The target is a bacterial HTH-type transcriptional regulator.

Target sequence: MSNSSRRAAAARLLKSAALFAALGDGTRLEIVAKLADGSQQSITQLTAGADVTRQAITKHLHVLETAGIVQSTKRGRETLFALQPRSLEEAQRALAAIAVQWDAALGRLKTFVEE

Starting minibinder sequence: NKKKNMSKKKKEELSEQIDELMEKNAYLKSLIGELAETKDPEERKELIKEIAELFKERQKKLAEVLEEIAKA

Modelled complex:
Amino acid sequence: MSNSSRRAAAARLLKSAALFAALGDGTRLEIVAKLADGSQQSITQLTAGADVTRQAITKHLHVLETAGIVQSTKRGRETLFALQPRSLEEAQRALAAIAVQWDAALGRLKTFVEE
Amino acid sequence: NKKKNMSKKKKEELSEQIDELMEKNAYLKSLIGELAETKDPEERKELIKEIAELFKERQKKLAEVLEEIAKA
């Protein structure tokens, strides 16, 4: 395996782990939902109706952006956020993996309680 | 471990709550499967919203179950 191929494989593994971590939070999934129609939204728009502060939304957006799920662009004085291309497909696979891990964990917990 | 001191009734209650979590997780998995098949942007948005709500509900219920186990 060439050095170029090893770097590409490592990058894919790190991206998968980051997606898993980024999508394991209900508030971050709500942000993804708001952006799922392809819209571009400001922090103010994403904070509207949320149970958390603007500062919390900003931190969540940073996590999502670092994980490659969202991207930002400047429009005048505003920063607008949107999903990166193919983010929903990658998110769906990450969520499926999380749910499988939860099945296993719940099974172990049930065995522990019933012993 | 300290779970040995749980009454039979308490074990049954916890087991039922864990079954409920497993059923919620099964439903969550079905919605994630639908997301893979859904192309309409508005339907995808609603599916992700429902998934997010189930994630929060599941986490809250799980925390309650773990707290009850720790008390035993």
């Amino acid at each position: 395996m060439s050095n170029s191929s090893r770097r590409a494989a490592a990058a894919r593994l790190l991206k998968s782990a980051a997606l898993f971590a980024a999508l394991g939070d209900g508030t971050r999934l709500e942000i993804v939902a708001k952006l799922a129609d392809g819209s571009q939204q400001s922090i103010t728009q994403l904070t509207a109706g949320a149970d958390v502060t603007r500062q919390a939304i900003t931190k969540h957006l940073h996590v999502l952006e670092t994980a490659g799920i969202v991207q930002s662009t400047k429009r005048g004085r505003e920063t607008l956020f949107a999903l990166q291309p193919r983010s929903l497909e990658e998110a769906q696979r990450a969520l499926a993996a999380i749910a499988v891990q939860w099945d296993a964990a719940l099974g172990r917990l049930k065995t522990f309680v019933e012993e | 471990n300290k779970k040995k001191n749980m009454s039979k009734k308490k074990k049954e209650e916890l087991s039922e709550q864990i079954d409920e979590l497993m059923e919620k997780n099964a439903y969550l998995k079905s919605l994630i499967g639908e997301l893979a098949e859904t192309k309409d942007p508005e339907e995808r948005k609603e599916l992700i919203k429902e998934i997010a709500e189930l994630f929060k509900e599941r986490q809250k219920k799980l925390a309650e179950v773990l707290e009850e186990i720790a008390k035993a």

Every complex described here is a computer model, and every binding outcome is a prediction drawn from such models, not a measurement.

The first mutant, K29F with K45M, is one to drop: it is predicted to bind far worse than the starting design. Binder Lys29 and Lys45 originally form salt bridges with target Asp103 and Asp37, respectively, and neither replacement carries a charge. The mutant cannot be placed reliably on the target, so lost charge pairing is only a possible cause.

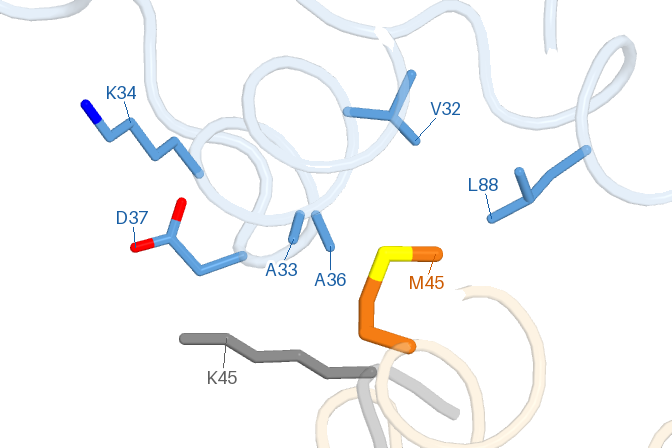
K45M is shown near target Ala33 and Asp37, with the old side chain gray, the new one orange and target residues blue. Each close-up shows one of several predicted models, with close polar atoms joined by dashes; only those that persist from model to model count as bonds in the text.

Where I18D and I32Y are made, predicted affinity falls steeply. Binder Ile18 normally rests against target Leu109, Lys110 and Val113, and Ile32 against target Gln92, Leu95 and Ala96. No dependable complex emerges, but burying a carboxylate in the first patch or fitting a large ring into the second could be costly.

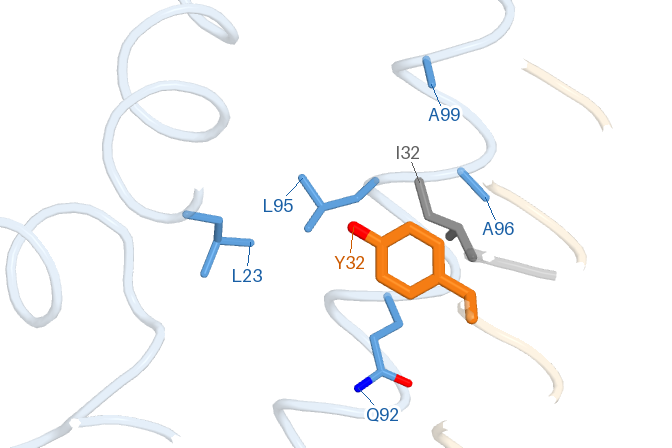
I32Y is shown with target Gln92, Leu95 and Ala96.

Within the binder, the D19Q and K45M changes decrease predicted affinity. Gln19 still touches target Lys110 but gives up the salt bridge, while Met45 trades the bridge to target Asp37 for contact with target Ala33. Neutral packing apparently fails to replace these two charge pairs. The starting design remains the incumbent, the best design so far.

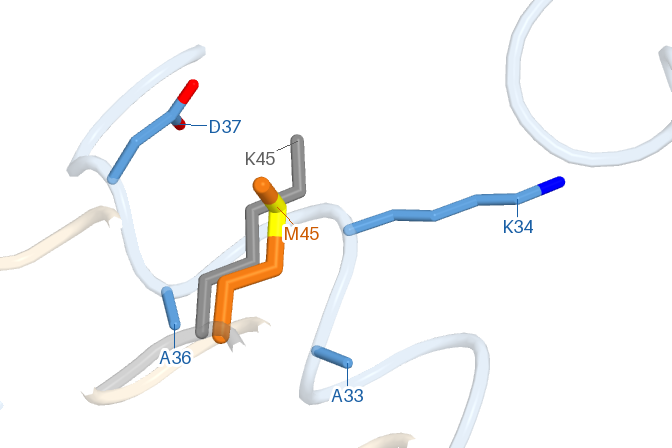
K45M is shown with target Ala33, Lys34, Ala36 and Asp37.

Once M22R and F55M are introduced, the design is predicted to become a tighter binder. Arg22 keeps the contact with target Leu106 and adds a salt bridge to target Asp103, which loses its bonds to binder Asn25 and Lys29. Met55 retains target Gly24 and Leu95, exchanging target Leu29 and Ile98 for Asp25 and Trp102. Binder Ile48 and Ile51 now reach target Leu29, and binder Leu28 meets target Trp102. Flexible methionine may let the helices settle more closely, though either change could supply the gain. Both are carried forward.

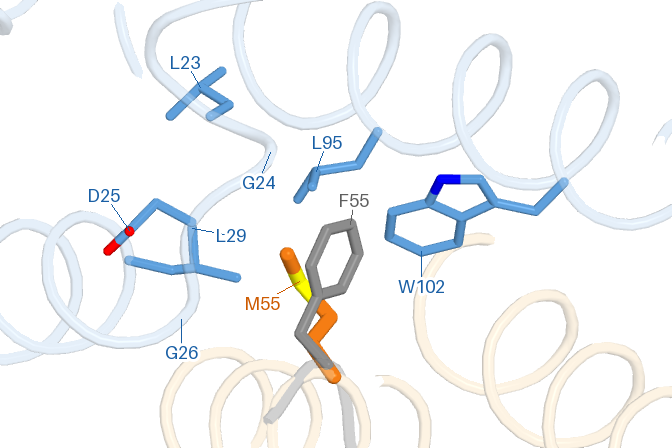
F55M is shown among target Gly24, Asp25, Leu29, Leu95 and Trp102.

Judged against the incumbent, N25F with K56E confers greatly diminished binding in the model. Phenylalanine cannot make the hydrogen bond from the side chain of binder Asn25 to the backbone of target Ala99. Glutamate reverses the charge of binder Lys56, which pairs with target Glu30 and Asp51. Either loss could matter, but the mutant's placement is too uncertain to tell.

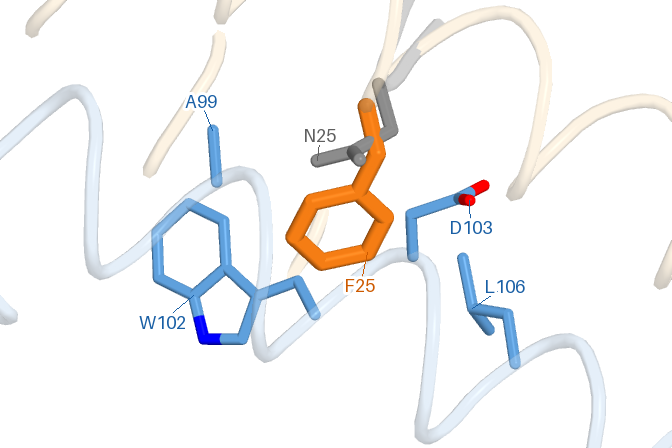
N25F is laid onto the earlier design's pose, beside target Ala99, Trp102, Asp103 and Leu106.

For predicted binding, S15A with K29R is about neutral. Ala15 loses serine's hydrogen bond to target Glu114, yet still touches that residue and now meets target Lys110. Arg29 lies against target Ala99 just as the lysine does. With no clear gain, neither change is kept.

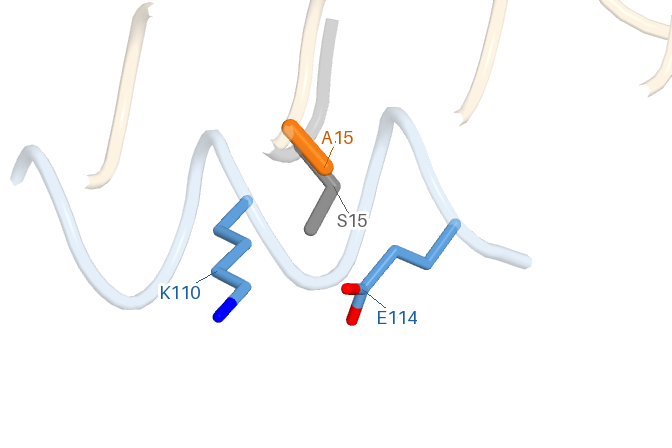
S15A is shown with target Lys110 and Glu114.

The I18Y and R44Y mutant is a discard, with far worse predicted binding. Binder Ile18 fits among target Leu106, Leu109, Lys110 and Val113, while binder Arg44 leans on target Leu88. Tyrosine may be too bulky or rigid for either site, although there is no trustworthy arrangement of the complex in which to check.

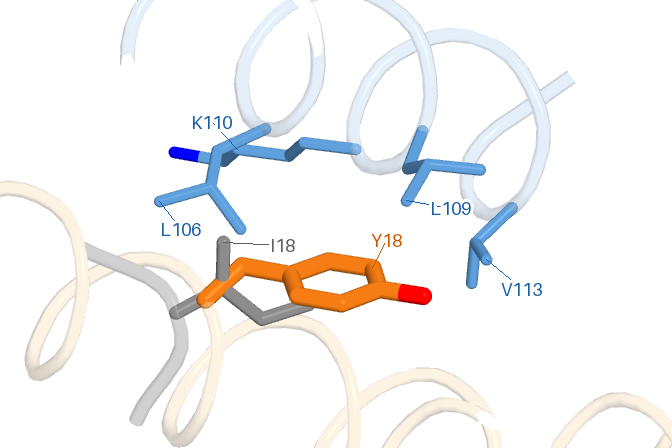
I18Y is shown with target Leu106, Leu109, Lys110 and Val113.

Where K29R and L62Y are made, computed affinity climbs. On the binder's second helix, Leu62 only grazes target Leu106 and Leu109, whereas the larger Tyr62 settles against Leu106. Arg29 keeps the existing contact with target Ala99. Since K29R brings no gain alongside S15A, the ring filling spare room is the likelier explanation, though it is not tested alone. Both changes enter the incumbent.

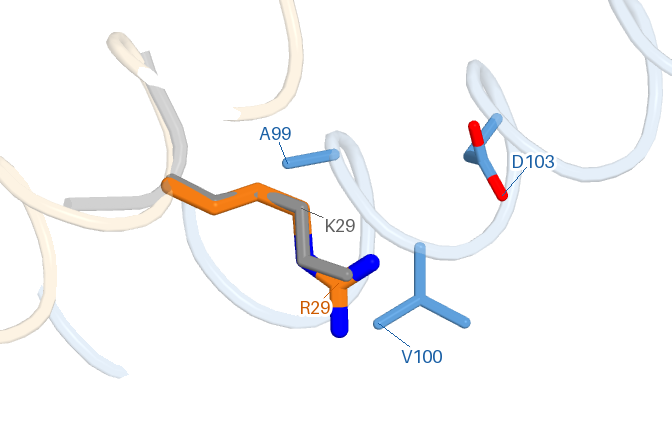
K29R is shown with target Ala99, Val100 and Asp103.

Within the binder, I18T and N25L lower the expected affinity. The smaller, more polar Thr18 holds on to target Leu106 and Lys110 but loses Leu109 and Val113. Leu25 touches target Ala99, Trp102 and Asp103, at the price of the hydrogen bond to the Ala99 backbone. The added packing seems too little to repay these losses.

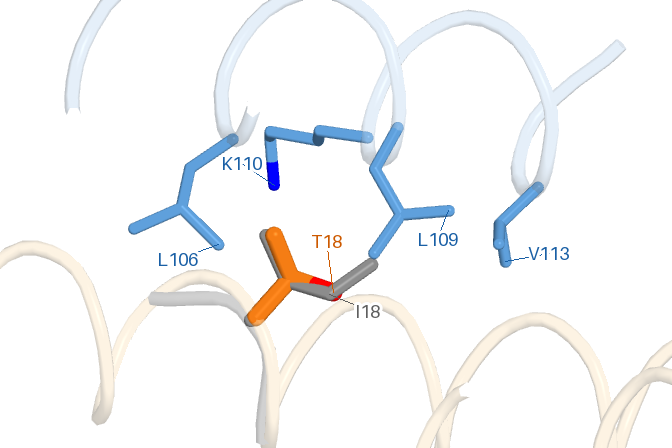
I18T is shown with target Leu106, Leu109, Lys110 and Val113.

Once K3N and R22Q are introduced, the modelled binder is neither appreciably tighter nor weaker. Asn3, in the binder's opening loop, still touches target Phe112 but loses the hydrogen bond to its backbone and the salt bridge to target Glu115. Gln22 keeps target Leu106 and releases target Asp103, which binder Asn25 and Arg29 now engage. That handover may cushion the losses. The incumbent stays.

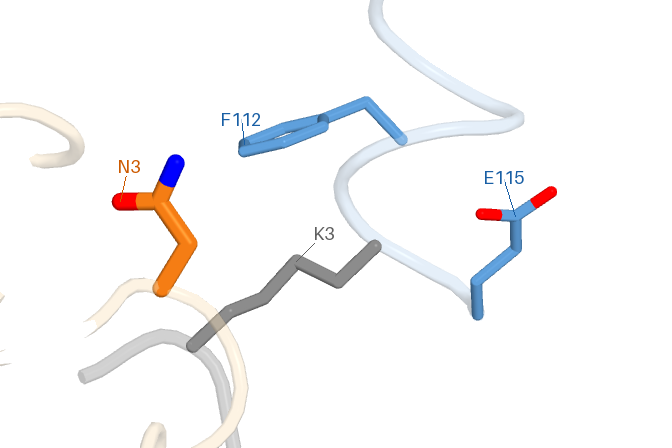
K3N is shown with target Phe112 and Glu115.

Judged against the incumbent, L21W with A36T gives much poorer predicted binding. Trp21 contacts target Leu106 as the leucine does, and Thr36 turns simple packing against target Gln92 into a hydrogen bond. Elsewhere, binder Leu28 loses target Trp102 and binder Met55 loses target Asp25. The larger side chains may shift the helices, but the contacts do not explain so large a drop.

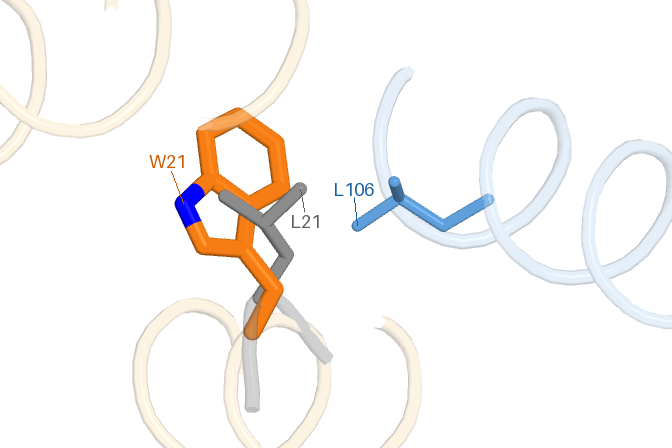
L21W is shown beside target Leu106.

For binding to the target, S15L with K56D is predicted to be strongly detrimental. Asp56 puts a negative charge next to target Glu30, replacing a salt bridge with likely repulsion. Leu15 touches target Val113 and Glu114 but lacks serine's hydrogen bond, and binder Arg22 also loses its bridge to target Asp103. Both mutants with an acid at binder position 56 fare badly, suggesting that this site prefers positive charge.

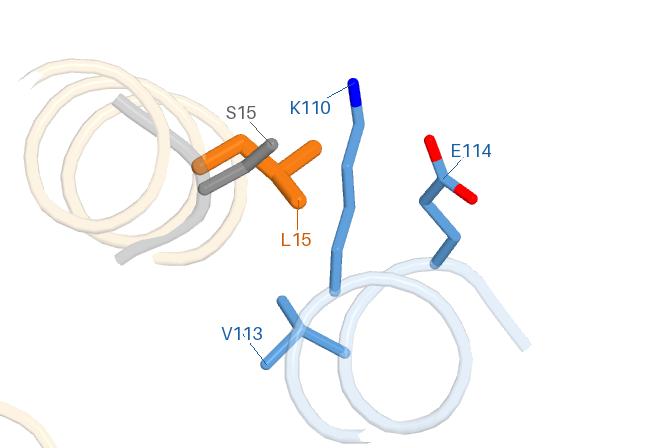
S15L is shown with target Lys110, Val113 and Glu114.

The P41K and I48L mutant is a keeper, predicted to bind the target better. Binder Pro41 has no lasting contact with the target, and Lys41 only brushes target Asp37. Leu48 covers target Leu29 and Ala33 just as the isoleucine does, while distant binder Lys3 gains a hydrogen bond to the backbone of target Glu115. Long-range attraction or a better leucine fit might contribute, but the contacts leave the cause unclear. This mutant becomes the incumbent.

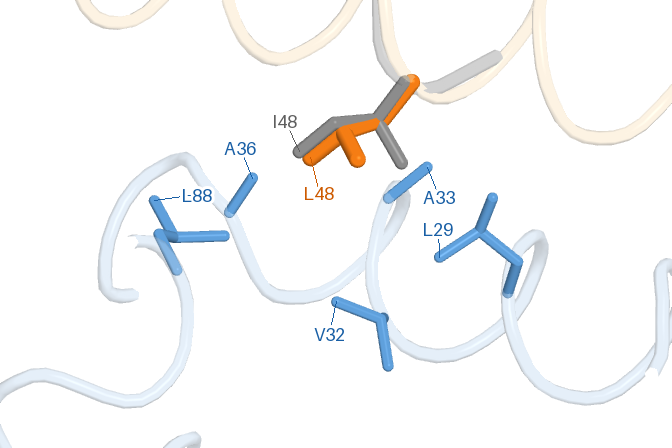
I48L is shown with target Leu29, Val32, Ala33 and Leu88.

Where A36G and R58M are made, predicted affinity drops. Without alanine's methyl group, binder Gly36 hardly reaches target Gln92. Met58 stays against target Trp102, but binder Met55 loses target Asp25 and Gly26. Glycine can loosen a helix, and methionine lacks the positive charge that draws arginine to an aromatic ring, so either change might be responsible.

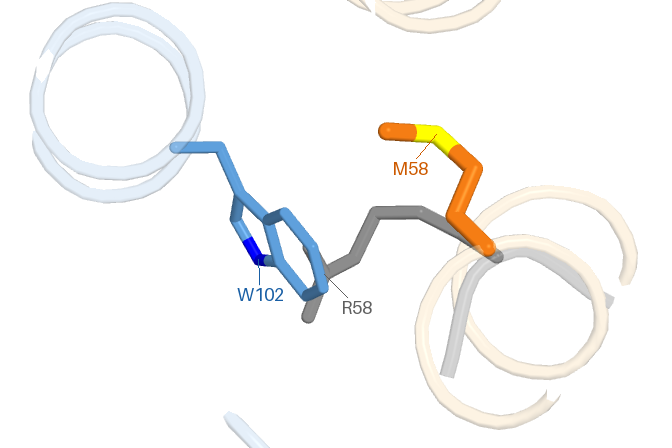
R58M is shown beside target Trp102.

Within the binder, A36N and R58I sharply decrease computed affinity. Asn36 makes only glancing contact with target Gln92, while Ile58 still meets target Trp102. Binder Met55 again loses target Asp25 and Gly26, and binder Lys56 loses its bridge to target Asp51. Merely touching the tryptophan may not be enough to keep the second helix seated.

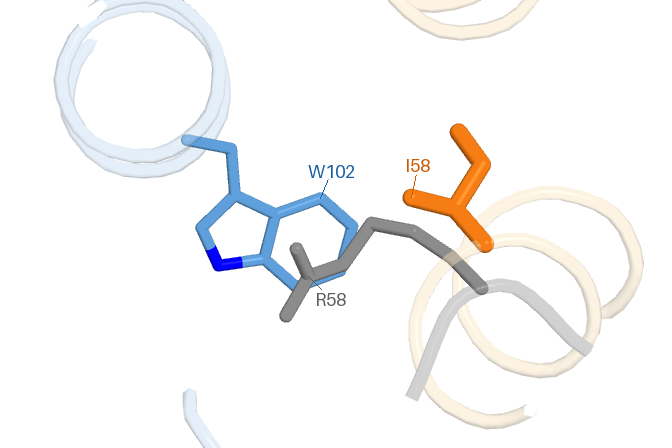
R58I is shown beside target Trp102.

Once S15T and R58M are introduced, the design is expected to be a weaker binder. Thr15 touches target Lys110 instead of hydrogen bonding to target Glu114. Met58 keeps contact with target Trp102, although binder Leu28 loses it. Every mutant replacing Arg58 does worse, whatever the accompanying change, which points to a role for the arginine without isolating it.

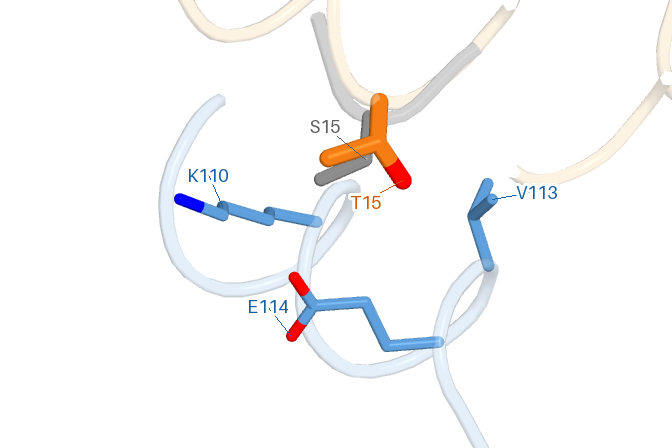
S15T is shown with target Lys110, Val113 and Glu114.

Judged against the incumbent, A36G with A52G confers essentially no change in predicted binding. Contact fades between binder position 36 and target Gln92, and between binder position 52 and target Leu29 and Glu30. These methyl groups appear dispensable, which makes R58M the stronger suspect in its earlier pairing with A36G. Neither glycine is adopted.

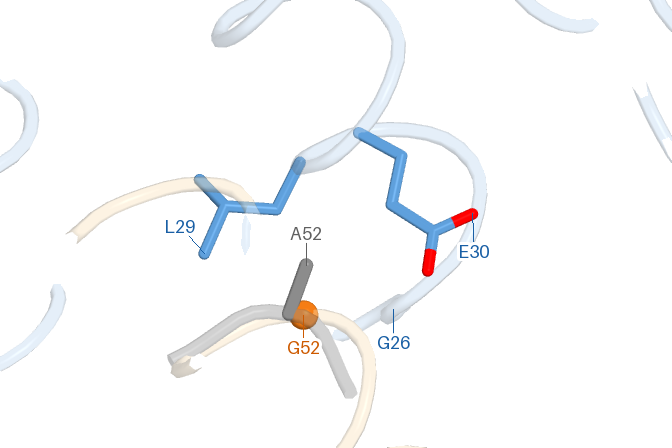
A52G is shown with target Gly26, Leu29 and Glu30.

The best design overall carries M22R, K29R, P41K, I48L, F55M and L62Y. It is predicted to bind far better than the start, and its interface is modelled with confidence.

Final sequence: NKKKNMSKKKKEELSEQIDELREKNAYLRSLIGELAETKDKEERKELLKEIAELMKERQKKYAEVLEEIAKA

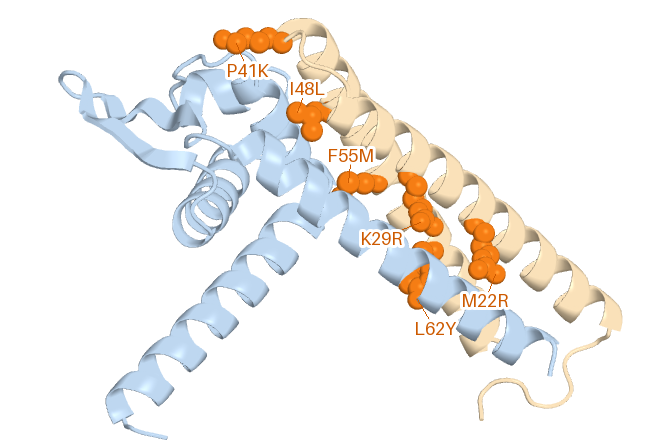
The final complex is shown with the target pale blue, the binder pale orange and the side chains that differ from the start as orange spheres.

The predictions favor a binder whose two helices cover the target's nonpolar surface with side chains of well-matched size. That means isoleucine at binder position 18 against target Leu106, Leu109 and Val113, and a compact hydrophobic residue at 32 against target Leu95 and Ala96. The favored design also has leucine at 48 over target Leu29 and Ala33, flexible methionine at 55 between target Gly24, Leu95 and Trp102, and tyrosine at 62 reaching target Leu106. Each of those three arrives with a partner change, so the credit is shared.

Around this core, the predictions favor positive charges facing the target's acids: binder Arg22 for Asp103, Lys45 for Asp37, and Lys56 for Glu30 and Asp51. They also favor keeping binder Arg58 on target Trp102, binder Asp19 paired with target Lys110, and binder Asn25 bonded to the backbone of target Ala99. Small residues suit binder positions 15, 36 and 52.

On the evidence of these paired changes, the things to avoid in the binder are an acid at 56, a polar or aromatic residue at 18, extra bulk at 21, 32 or 36, and hydrophobic replacements at 25, 45 or 58.